Sequence edits in a minibinder against a Clostridium DUF4325 domain-containing protein

Target sequence: MKEILVKEVLGVNISAEDAIILKEMMNIDLGNNIVLDFKDIKDVPVAFFSSLLTETICKKGRDYVSEHLVVQNLSDIQAFRRVLLGTSCC

Starting binder sequence: SDLDLDVSALDDEAFKQFILRILRKIRRLLKNSSIPADTRLRIYSSALGVLLDKIRRYRRRNGDDSAEIDDLLRRVSAMRSEVEAELRRRRAS

Here is the predicted structure of the unmutated complex.
């Protein structure tokens, strides 16, 4: 289990392009379970989650991501859920 | 169908600010003691590789005679070379 305090990696102002950083971090360690903690972050755009997760969902499936990734303290969990459950991978 | 940010339409200053914003956040990662140092360096190297690819593509598409974009490419290339040298030193010790 690896816990990542998102504000320490990305700061509190998150834009979609910041997913580049966290995606590379997750790609290195996703074989372990990962917890993303969004404590003190007010807004996370839907495009951030799309940029972060779509490749892994397409390569390994939604069940894999759901089993290995936990999101905590996210003010709008629907943004994350929308990407995780609604991403079309062809 | 990955959702990639389309940066090719940005003008040179906006593109430069995009790259510099990402670089600032990557450097914040290097100071995060809750992540092992070797892991931080590998993430840094990988992210710099992604940025180099974006800079090269931007340059090709928008003309390769911009001194600002050429300087940006040199700076990010040098940063990655330093990180790769540090990773080699850690493996040798």
């Amino acid at each position: 289990m690896k816990e990542i305090l998102v504000k320490e990696v990305l700061g509190v102002n998150i834009s979609a392009e910041d997913a580049i950083i966290l995606k590379e971090m997750m790609n290195i360690d996703l074989g372990n379970n990962i917890v993303l903690d969004f404590k003190d972050i007010k807004d996370v755009p839907v495009a951030f989650f799309s940029s972060l997760l779509t490749e892994t969902i397409c390569k390994k499936g939604r069940d894999y991501v759901s089993e290995h990734l936990v999101v905590q303290n996210l003010s709008d969990i629907q943004a994350f859920r929308r990407v995780l459950l609604g991403t079309s991978c062809c | 169908s990955d959702l990639d940010l389309d940066v090719s339409a940005l003008d040179d200053e906006a593109f430069k600010q995009f790259i510099l914003r990402i670089l600032r956040k990557i450097r914040r990662l290097l100071k995060n003691s809750s992540i092992p140092a070797d892991t931080r360096l590998r993430i840094y190297s990988s992210a710099l590789g992604v940025l180099l690819d974006k800079i090269r593509r931007y340059r090709r598409r928008n003309g390769d005679d911009s001194a600002e974009i050429d300087d940006l490419l040199r700076r990010v290339s040098a940063m990655r070379s330093e990180v790769e040298a540090e990773l080699r030193r850690r493996r040798a010790s």

All structures and binding changes described here were predicted by computation, and none was confirmed by measurement.

1. When arginine 28 to lysine was introduced into the starting binder's first helix, predicted binding held steady. The arginine had only grazed target Lys7, Glu8, Val9 and Gly11, and the lysine made no lasting contact, so little seemed to be at stake. The parent sequence was retained.

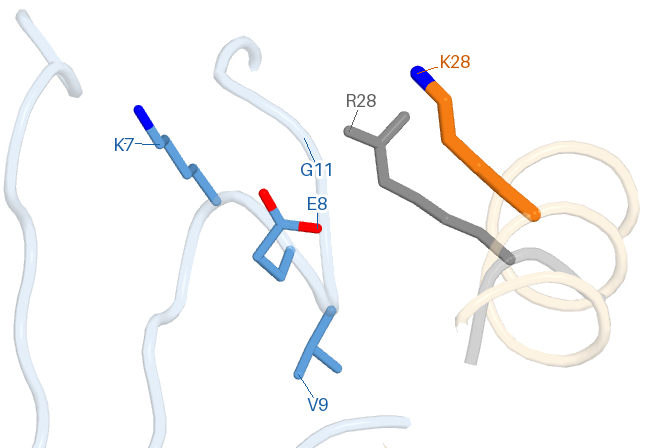
Arginine 28 (gray) to lysine (orange), with target Lys7, Glu8, Val9 and Gly11 (blue). In every panel, a dashed line is a polar contact in that particular model; some don't hold up in repeat predictions, and the text doesn't count them.

2. In this binder, serine 46 to asparagine, in the second helix, did not alter predicted binding. Both polar side chains packed against target Glu24 and hydrogen-bonded to it, apparently serving equally well. The edit was not kept.

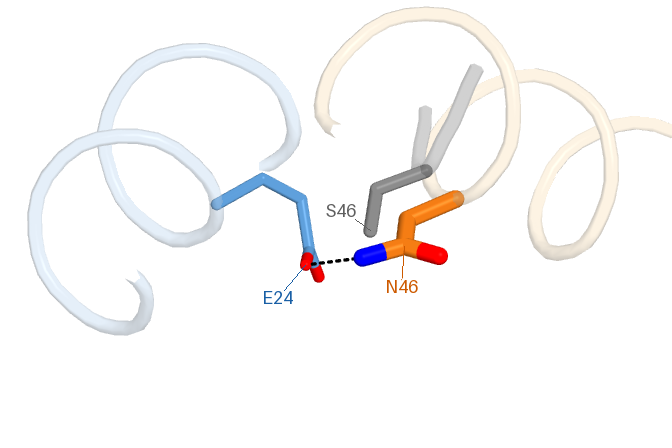
Serine 46 to asparagine, with target Glu24.

3. With arginine 28 to histidine in place, the binder was predicted to outperform the parent sequence by a wide margin. The histidine itself had no stable target contact, but binder Leu29 now packed against target Leu10, Ser33 hydrogen-bonded to the backbone of target Glu8, and Tyr44 met target Ile21. The benefit was therefore probably indirect, perhaps a change in how the helices sat. This design became the parent sequence.

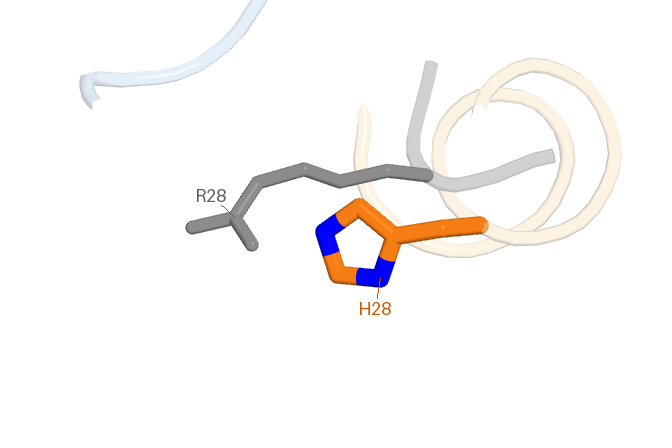
Arginine 28 to histidine, with the old binder overlaid on the new pose and no target residue near enough to draw.

4. According to the model, tyrosine 44 to methionine, in the second helix, likely diminished binding greatly. The tyrosine had rested on target Ile21, whereas the methionine found no steady partner, and the binder's contacts with target Leu10 and Glu8 through Leu29, Ser33 and Ile35 were lost. A rigid ring may support this region better than a flexible chain. The edit was discarded.

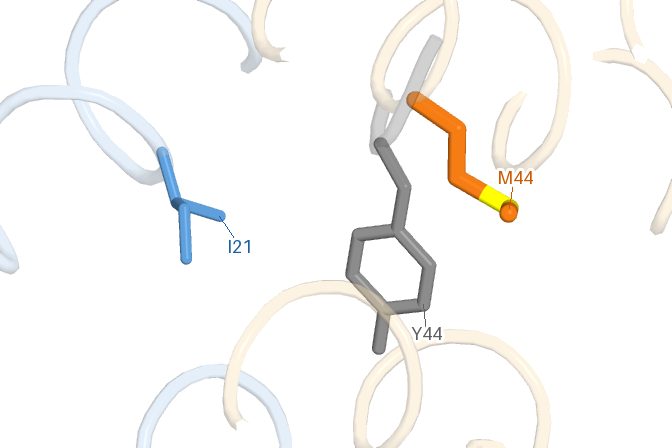
Tyrosine 44 to methionine, with target Ile21.

5. For alanine 47 to isoleucine, also in the second helix, the prediction was that binding deteriorated. The isoleucine kept the alanine's contact with target Ile21 and added target Glu24, but the same contacts with target Leu10 and Glu8 vanished as in the previous design. Its bulk may have shifted the binder, and the alanine was retained.

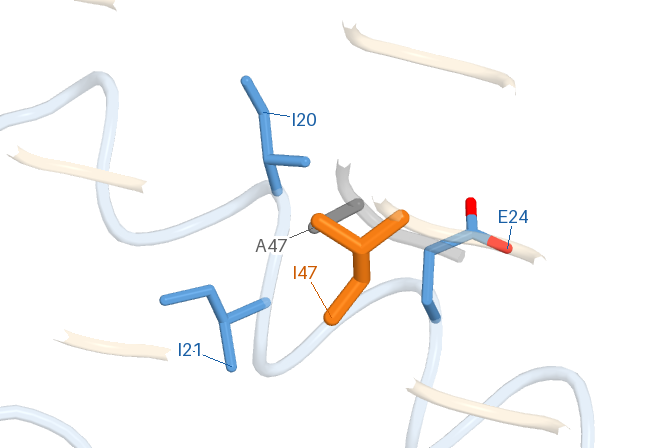
Alanine 47 to isoleucine, with target Ile20, Ile21 and Glu24.

6. The form carrying isoleucine 22 to valine and leucine 29 to methionine, both in the first helix, was predicted to grip the target more tightly. The valine kept target Glu17 and added Ile21, while the methionine extended the leucine's packing from target Val9 and Leu10 to Glu8 and Gly11. Binder Ser34 also gained a backbone hydrogen bond to target Glu8. Broader packing plausibly helped, although neither edit was tested alone. Both were carried forward.

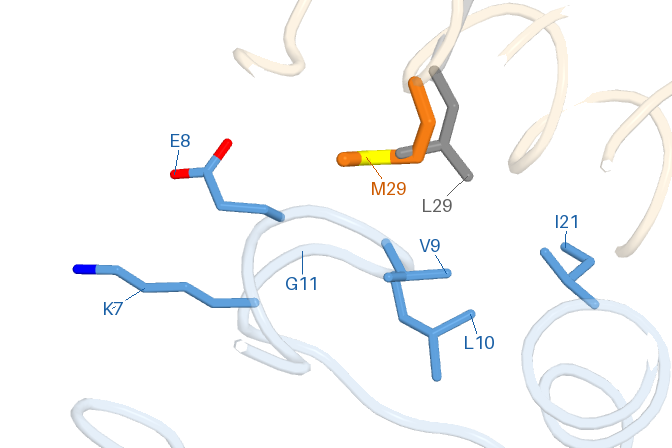
Leucine 29 to methionine, with target Lys7 through Gly11 and Ile21.

7. When serine 34 to alanine, isoleucine 35 to alanine and alanine 47 to leucine were introduced together, predicted binding declined sharply. The first two, in the loop between the helices, gave up hydrogen bonds to target Glu8 and packing on target Glu8 and Val9. The leucine reached beyond target Ile21 to Ile20 and Glu24. Either the loop losses or crowding at position 47 could have been responsible, and none of the edits was kept.

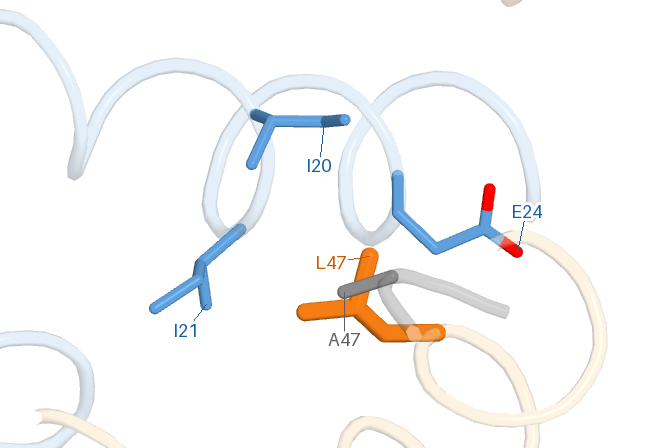
Alanine 47 to leucine, with target Ile20, Ile21 and Glu24.

8. In this binder, arginine 21 to lysine in the first helix, with isoleucine 43 to glutamate in the second, greatly reduced predicted binding. No reliable complex was obtained. The arginine had formed a salt bridge with target Glu17, and the isoleucine had packed against target Met25 and Ile28. Burying a charge on that nonpolar patch would be costly, but the edits could not be separated. Both were dropped.

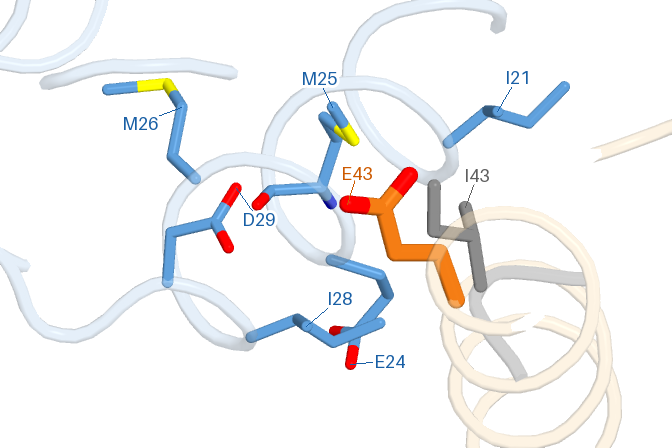
Isoleucine 43 to glutamate, overlaid on the earlier design's pose, with target Ile21, Glu24, Met25 and Ile28.

9. With isoleucine 35 to phenylalanine in place, the binder was predicted to fall far short of the parent sequence. The loop isoleucine had packed against target Glu8 and Val9, and its replacement left the model unable to place the binder with confidence. The ring may have fitted poorly in the loop as it then stood. The edit was set aside.

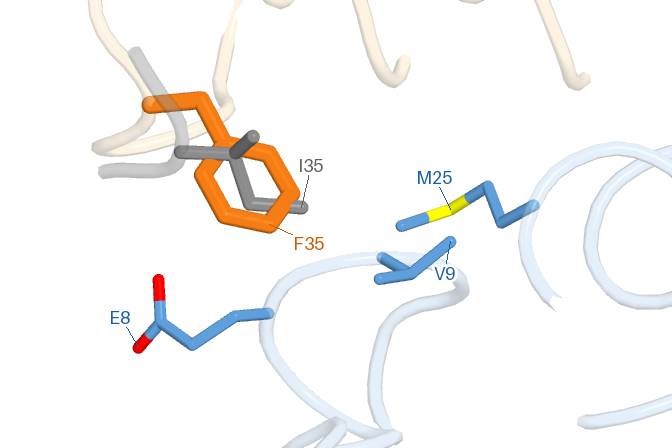
Isoleucine 35 to phenylalanine, with target Glu8, Val9 and Met25.

10. By the model's account, leucine 23 to phenylalanine, in the first helix, likely enhanced binding. Neither side chain touched the target consistently, so the contacts did not explain the gain; better packing within the binder was one possibility. This design became the parent sequence.

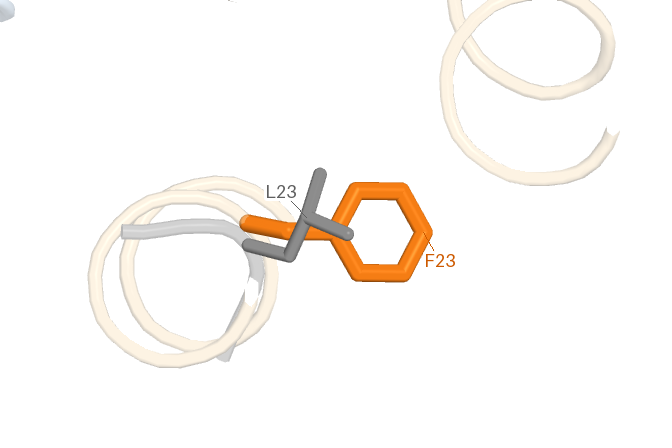
Leucine 23 to phenylalanine, with no target residue near enough to draw.

11. For arginine 42 to lysine and tyrosine 44 to isoleucine in the second helix, with aspartate 64 to threonine in a loop, the prediction was that binding deteriorated severely. Positions 42 and 64 had little or no target contact before or after. The isoleucine lost both the tyrosine's packing on target Ile21 and its hydrogen bond to the backbone of target Val9, while binder Met29 came away from target Val9 and Leu10. Given design 4, losing the ring was the likeliest cause. The parent sequence stood.

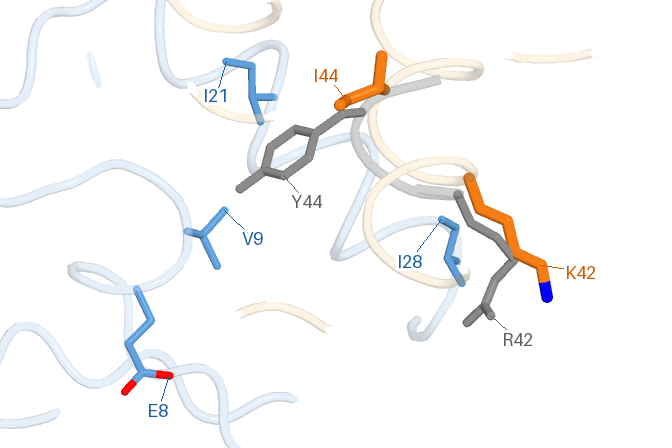
Tyrosine 44 to isoleucine and arginine 42 to lysine, with target Glu8, Val9, Ile21 and Ile28.

12. The form carrying leucine 5 to glutamine, isoleucine 43 to methionine and tyrosine 44 to methionine was predicted to grip the target far less tightly. No dependable pose emerged. Binder Leu5, in the N-terminal loop, had only brushed the target, but Ile43 had packed on target Met25, and Tyr44 had engaged target Val9 and Ile21. Methionine 44 had already fared badly alone and may have accounted for the result. All three edits were rejected.

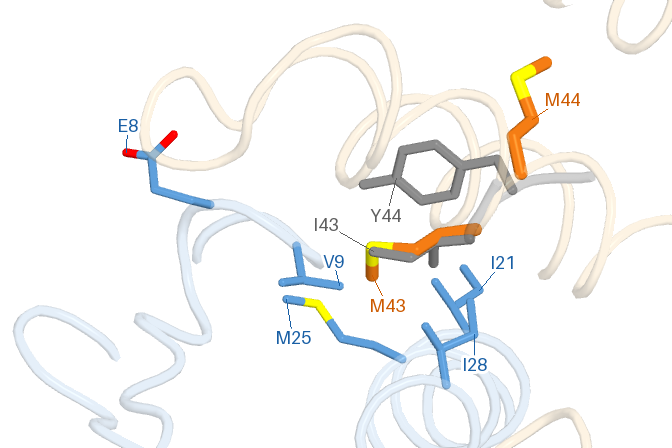
Tyrosine 44 and isoleucine 43 to methionine, overlaid on the earlier design's pose, with target Glu8, Val9, Ile21, Met25 and Ile28.

13. When the loop edits aspartate 2 to asparagine, serine 34 to lysine and isoleucine 35 to phenylalanine were introduced, predicted binding improved. The asparagine lightly touched target Ser50, Thr54, Thr87 and Ser88, where the aspartate had made no contact. Positions 34 and 35 released target Glu8 and Val9, while binder Arg40 gained a salt bridge to target Glu8, perhaps compensating. No single edit could be credited, but the contrast with design 9 suggested that phenylalanine 35 depended on its sequence context. All three were carried forward.

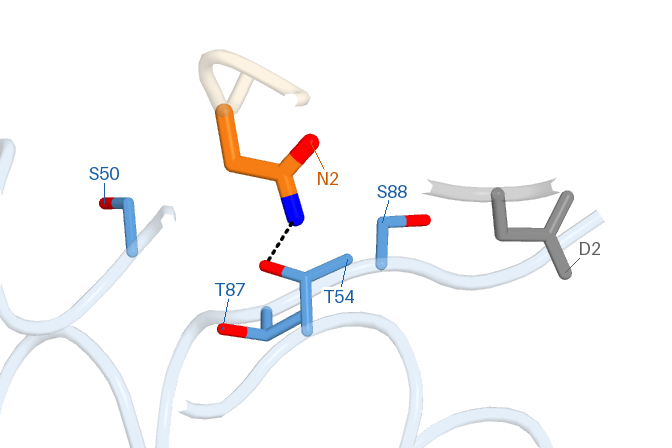
Aspartate 2 to asparagine, with the old binder overlaid on the new pose, beside target Ser50, Thr54, Thr87 and Ser88.

14. In this binder, leucine 5 to alanine, arginine 40 to glycine and tyrosine 44 to tryptophan together left predicted binding unaltered. The alanine lost a marginal touch on target Ser51, and the glycine, in the second helix, surrendered all of the arginine's interactions with target Glu8. The tryptophan lost target Ile21 but kept the packing and backbone hydrogen bond at target Val9. Another aromatic donor thus seemed acceptable, and the salt bridge dispensable in this combination. The edits were not adopted.

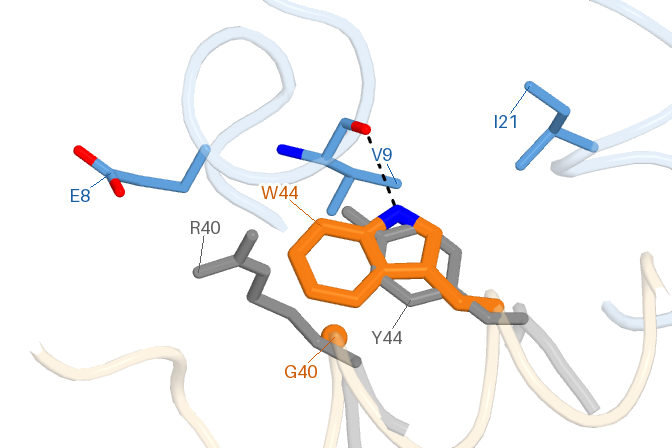
Tyrosine 44 to tryptophan and arginine 40 to glycine, with target Glu8, Val9 and Ile21.

15. With leucine 3 to phenylalanine and aspartate 4 to glutamate in the N-terminal loop, the binder was predicted to match the parent sequence. The phenylalanine gained only a glancing contact with target Ala47, and the glutamate traded the aspartate's packing on target Thr54 for faint contacts around it. This loop appeared loosely engaged, and neither edit was kept.

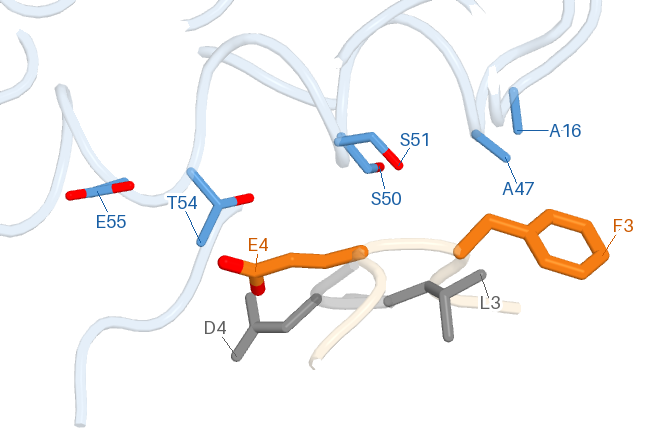
Aspartate 4 to glutamate and leucine 3 to phenylalanine, with target Ala47, Ser50, Ser51, Thr54 and Glu55.

16. According to the model, asparagine 2 to glutamine likely had no effect on binding. The longer amide lost the asparagine's light contacts with target Ser50, Thr54, Thr87 and Ser88, implying that they contributed little. The asparagine was retained.

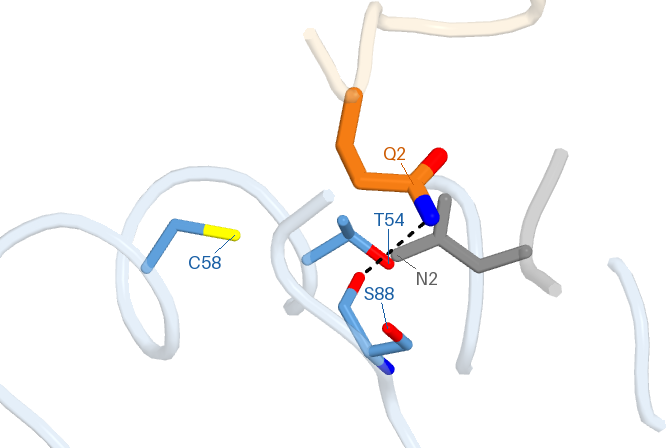
Asparagine 2 to glutamine, with the old binder overlaid on the new pose, beside target Thr54, Cys58 and Ser88.

17. For valine 22 to isoleucine, the prediction was that binding held steady. Both branched, nonpolar residues packed against target Glu17, Ile20 and Ile21. This reversion suggested that methionine 29 had mattered more in design 6, although the background had since changed. The valine stayed.

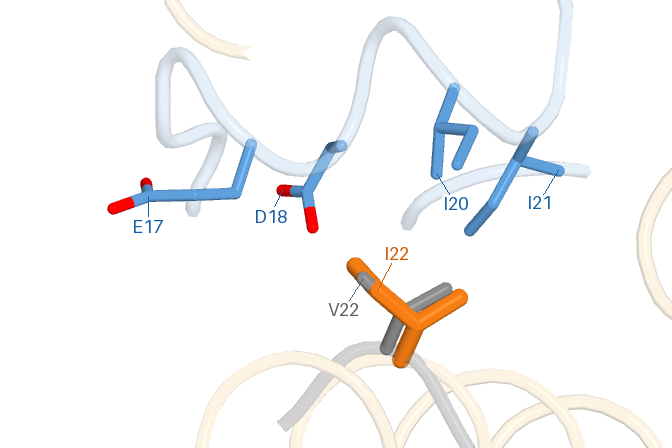
Valine 22 to isoleucine, with target Glu17, Asp18, Ile20 and Ile21.

18. The form carrying arginine 21 to lysine, valine 22 to lysine and alanine 47 to glutamate was predicted to grip the target much less tightly. The complex could not be modelled with confidence. Binder Arg21 had paired with target Glu17, while Val22 and Ala47 had both packed on target Ile21. Two new charges against that hydrophobic surface were a plausible cause, though lysine 21, shared with design 8, could not be excluded. The edits were discarded.

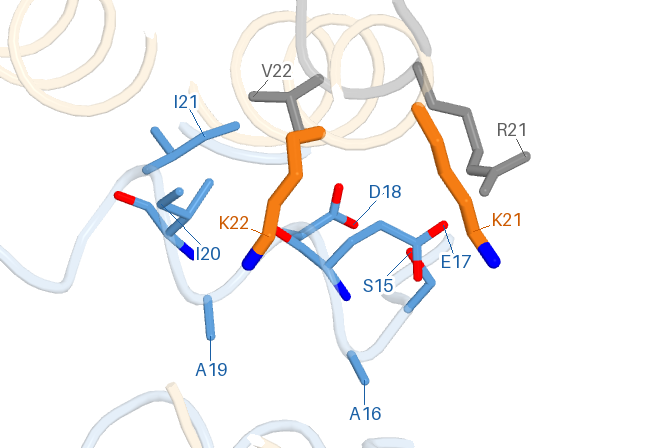
Valine 22 and arginine 21 to lysine, overlaid on the earlier design's pose, with target Ser15 through Ile21.

Design 13 was the best overall, with a confidently modelled interface and far stronger predicted binding than the starting binder. It carried Asn2, Val22, Phe23, His28, Met29, Lys34 and Phe35.

Final binder sequence: SNLDLDVSALDDEAFKQFILRVFRKIRHMLKNSKFPADTRLRIYSSALGVLLDKIRRYRRRNGDDSAEIDDLLRRVSAMRSEVEAELRRRRAS

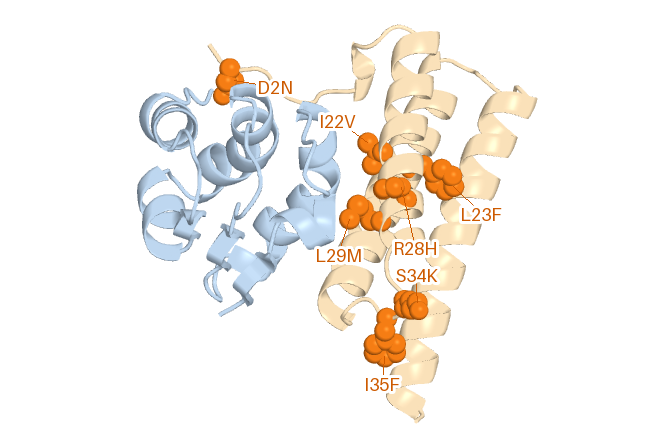
The final complex, with the target in pale blue, the binder in pale orange and side chains that differ from the start as orange spheres.

The predictions favored a binder that covered target Val9, Leu10, Ile20, Ile21 and Met25 with nonpolar side chains from two helices. These included Phe18, valine or isoleucine at 22, Ile26, Met29, Ile43 and Val50, with a small alanine at 47. Position 44 was best served by an aromatic residue able to donate a hydrogen bond to the backbone of target Val9. Alongside this patch, binder Arg21 paired with target Glu17, and Lys25 paired with target Asp18 while hydrogen-bonding to the backbone of target Leu10 and Asn13. His28 and Phe23 were favored without steady target contact, whereas the N-terminal loop and position 46 tolerated the modest changes tried. The predictions argued against a nonaromatic residue at 44, added bulk at 47, and phenylalanine 35 without its accompanying edits. Less certainly, because these appeared only in combinations, they also argued against charges at 22, 43 or 47 and against replacing Arg21 with lysine.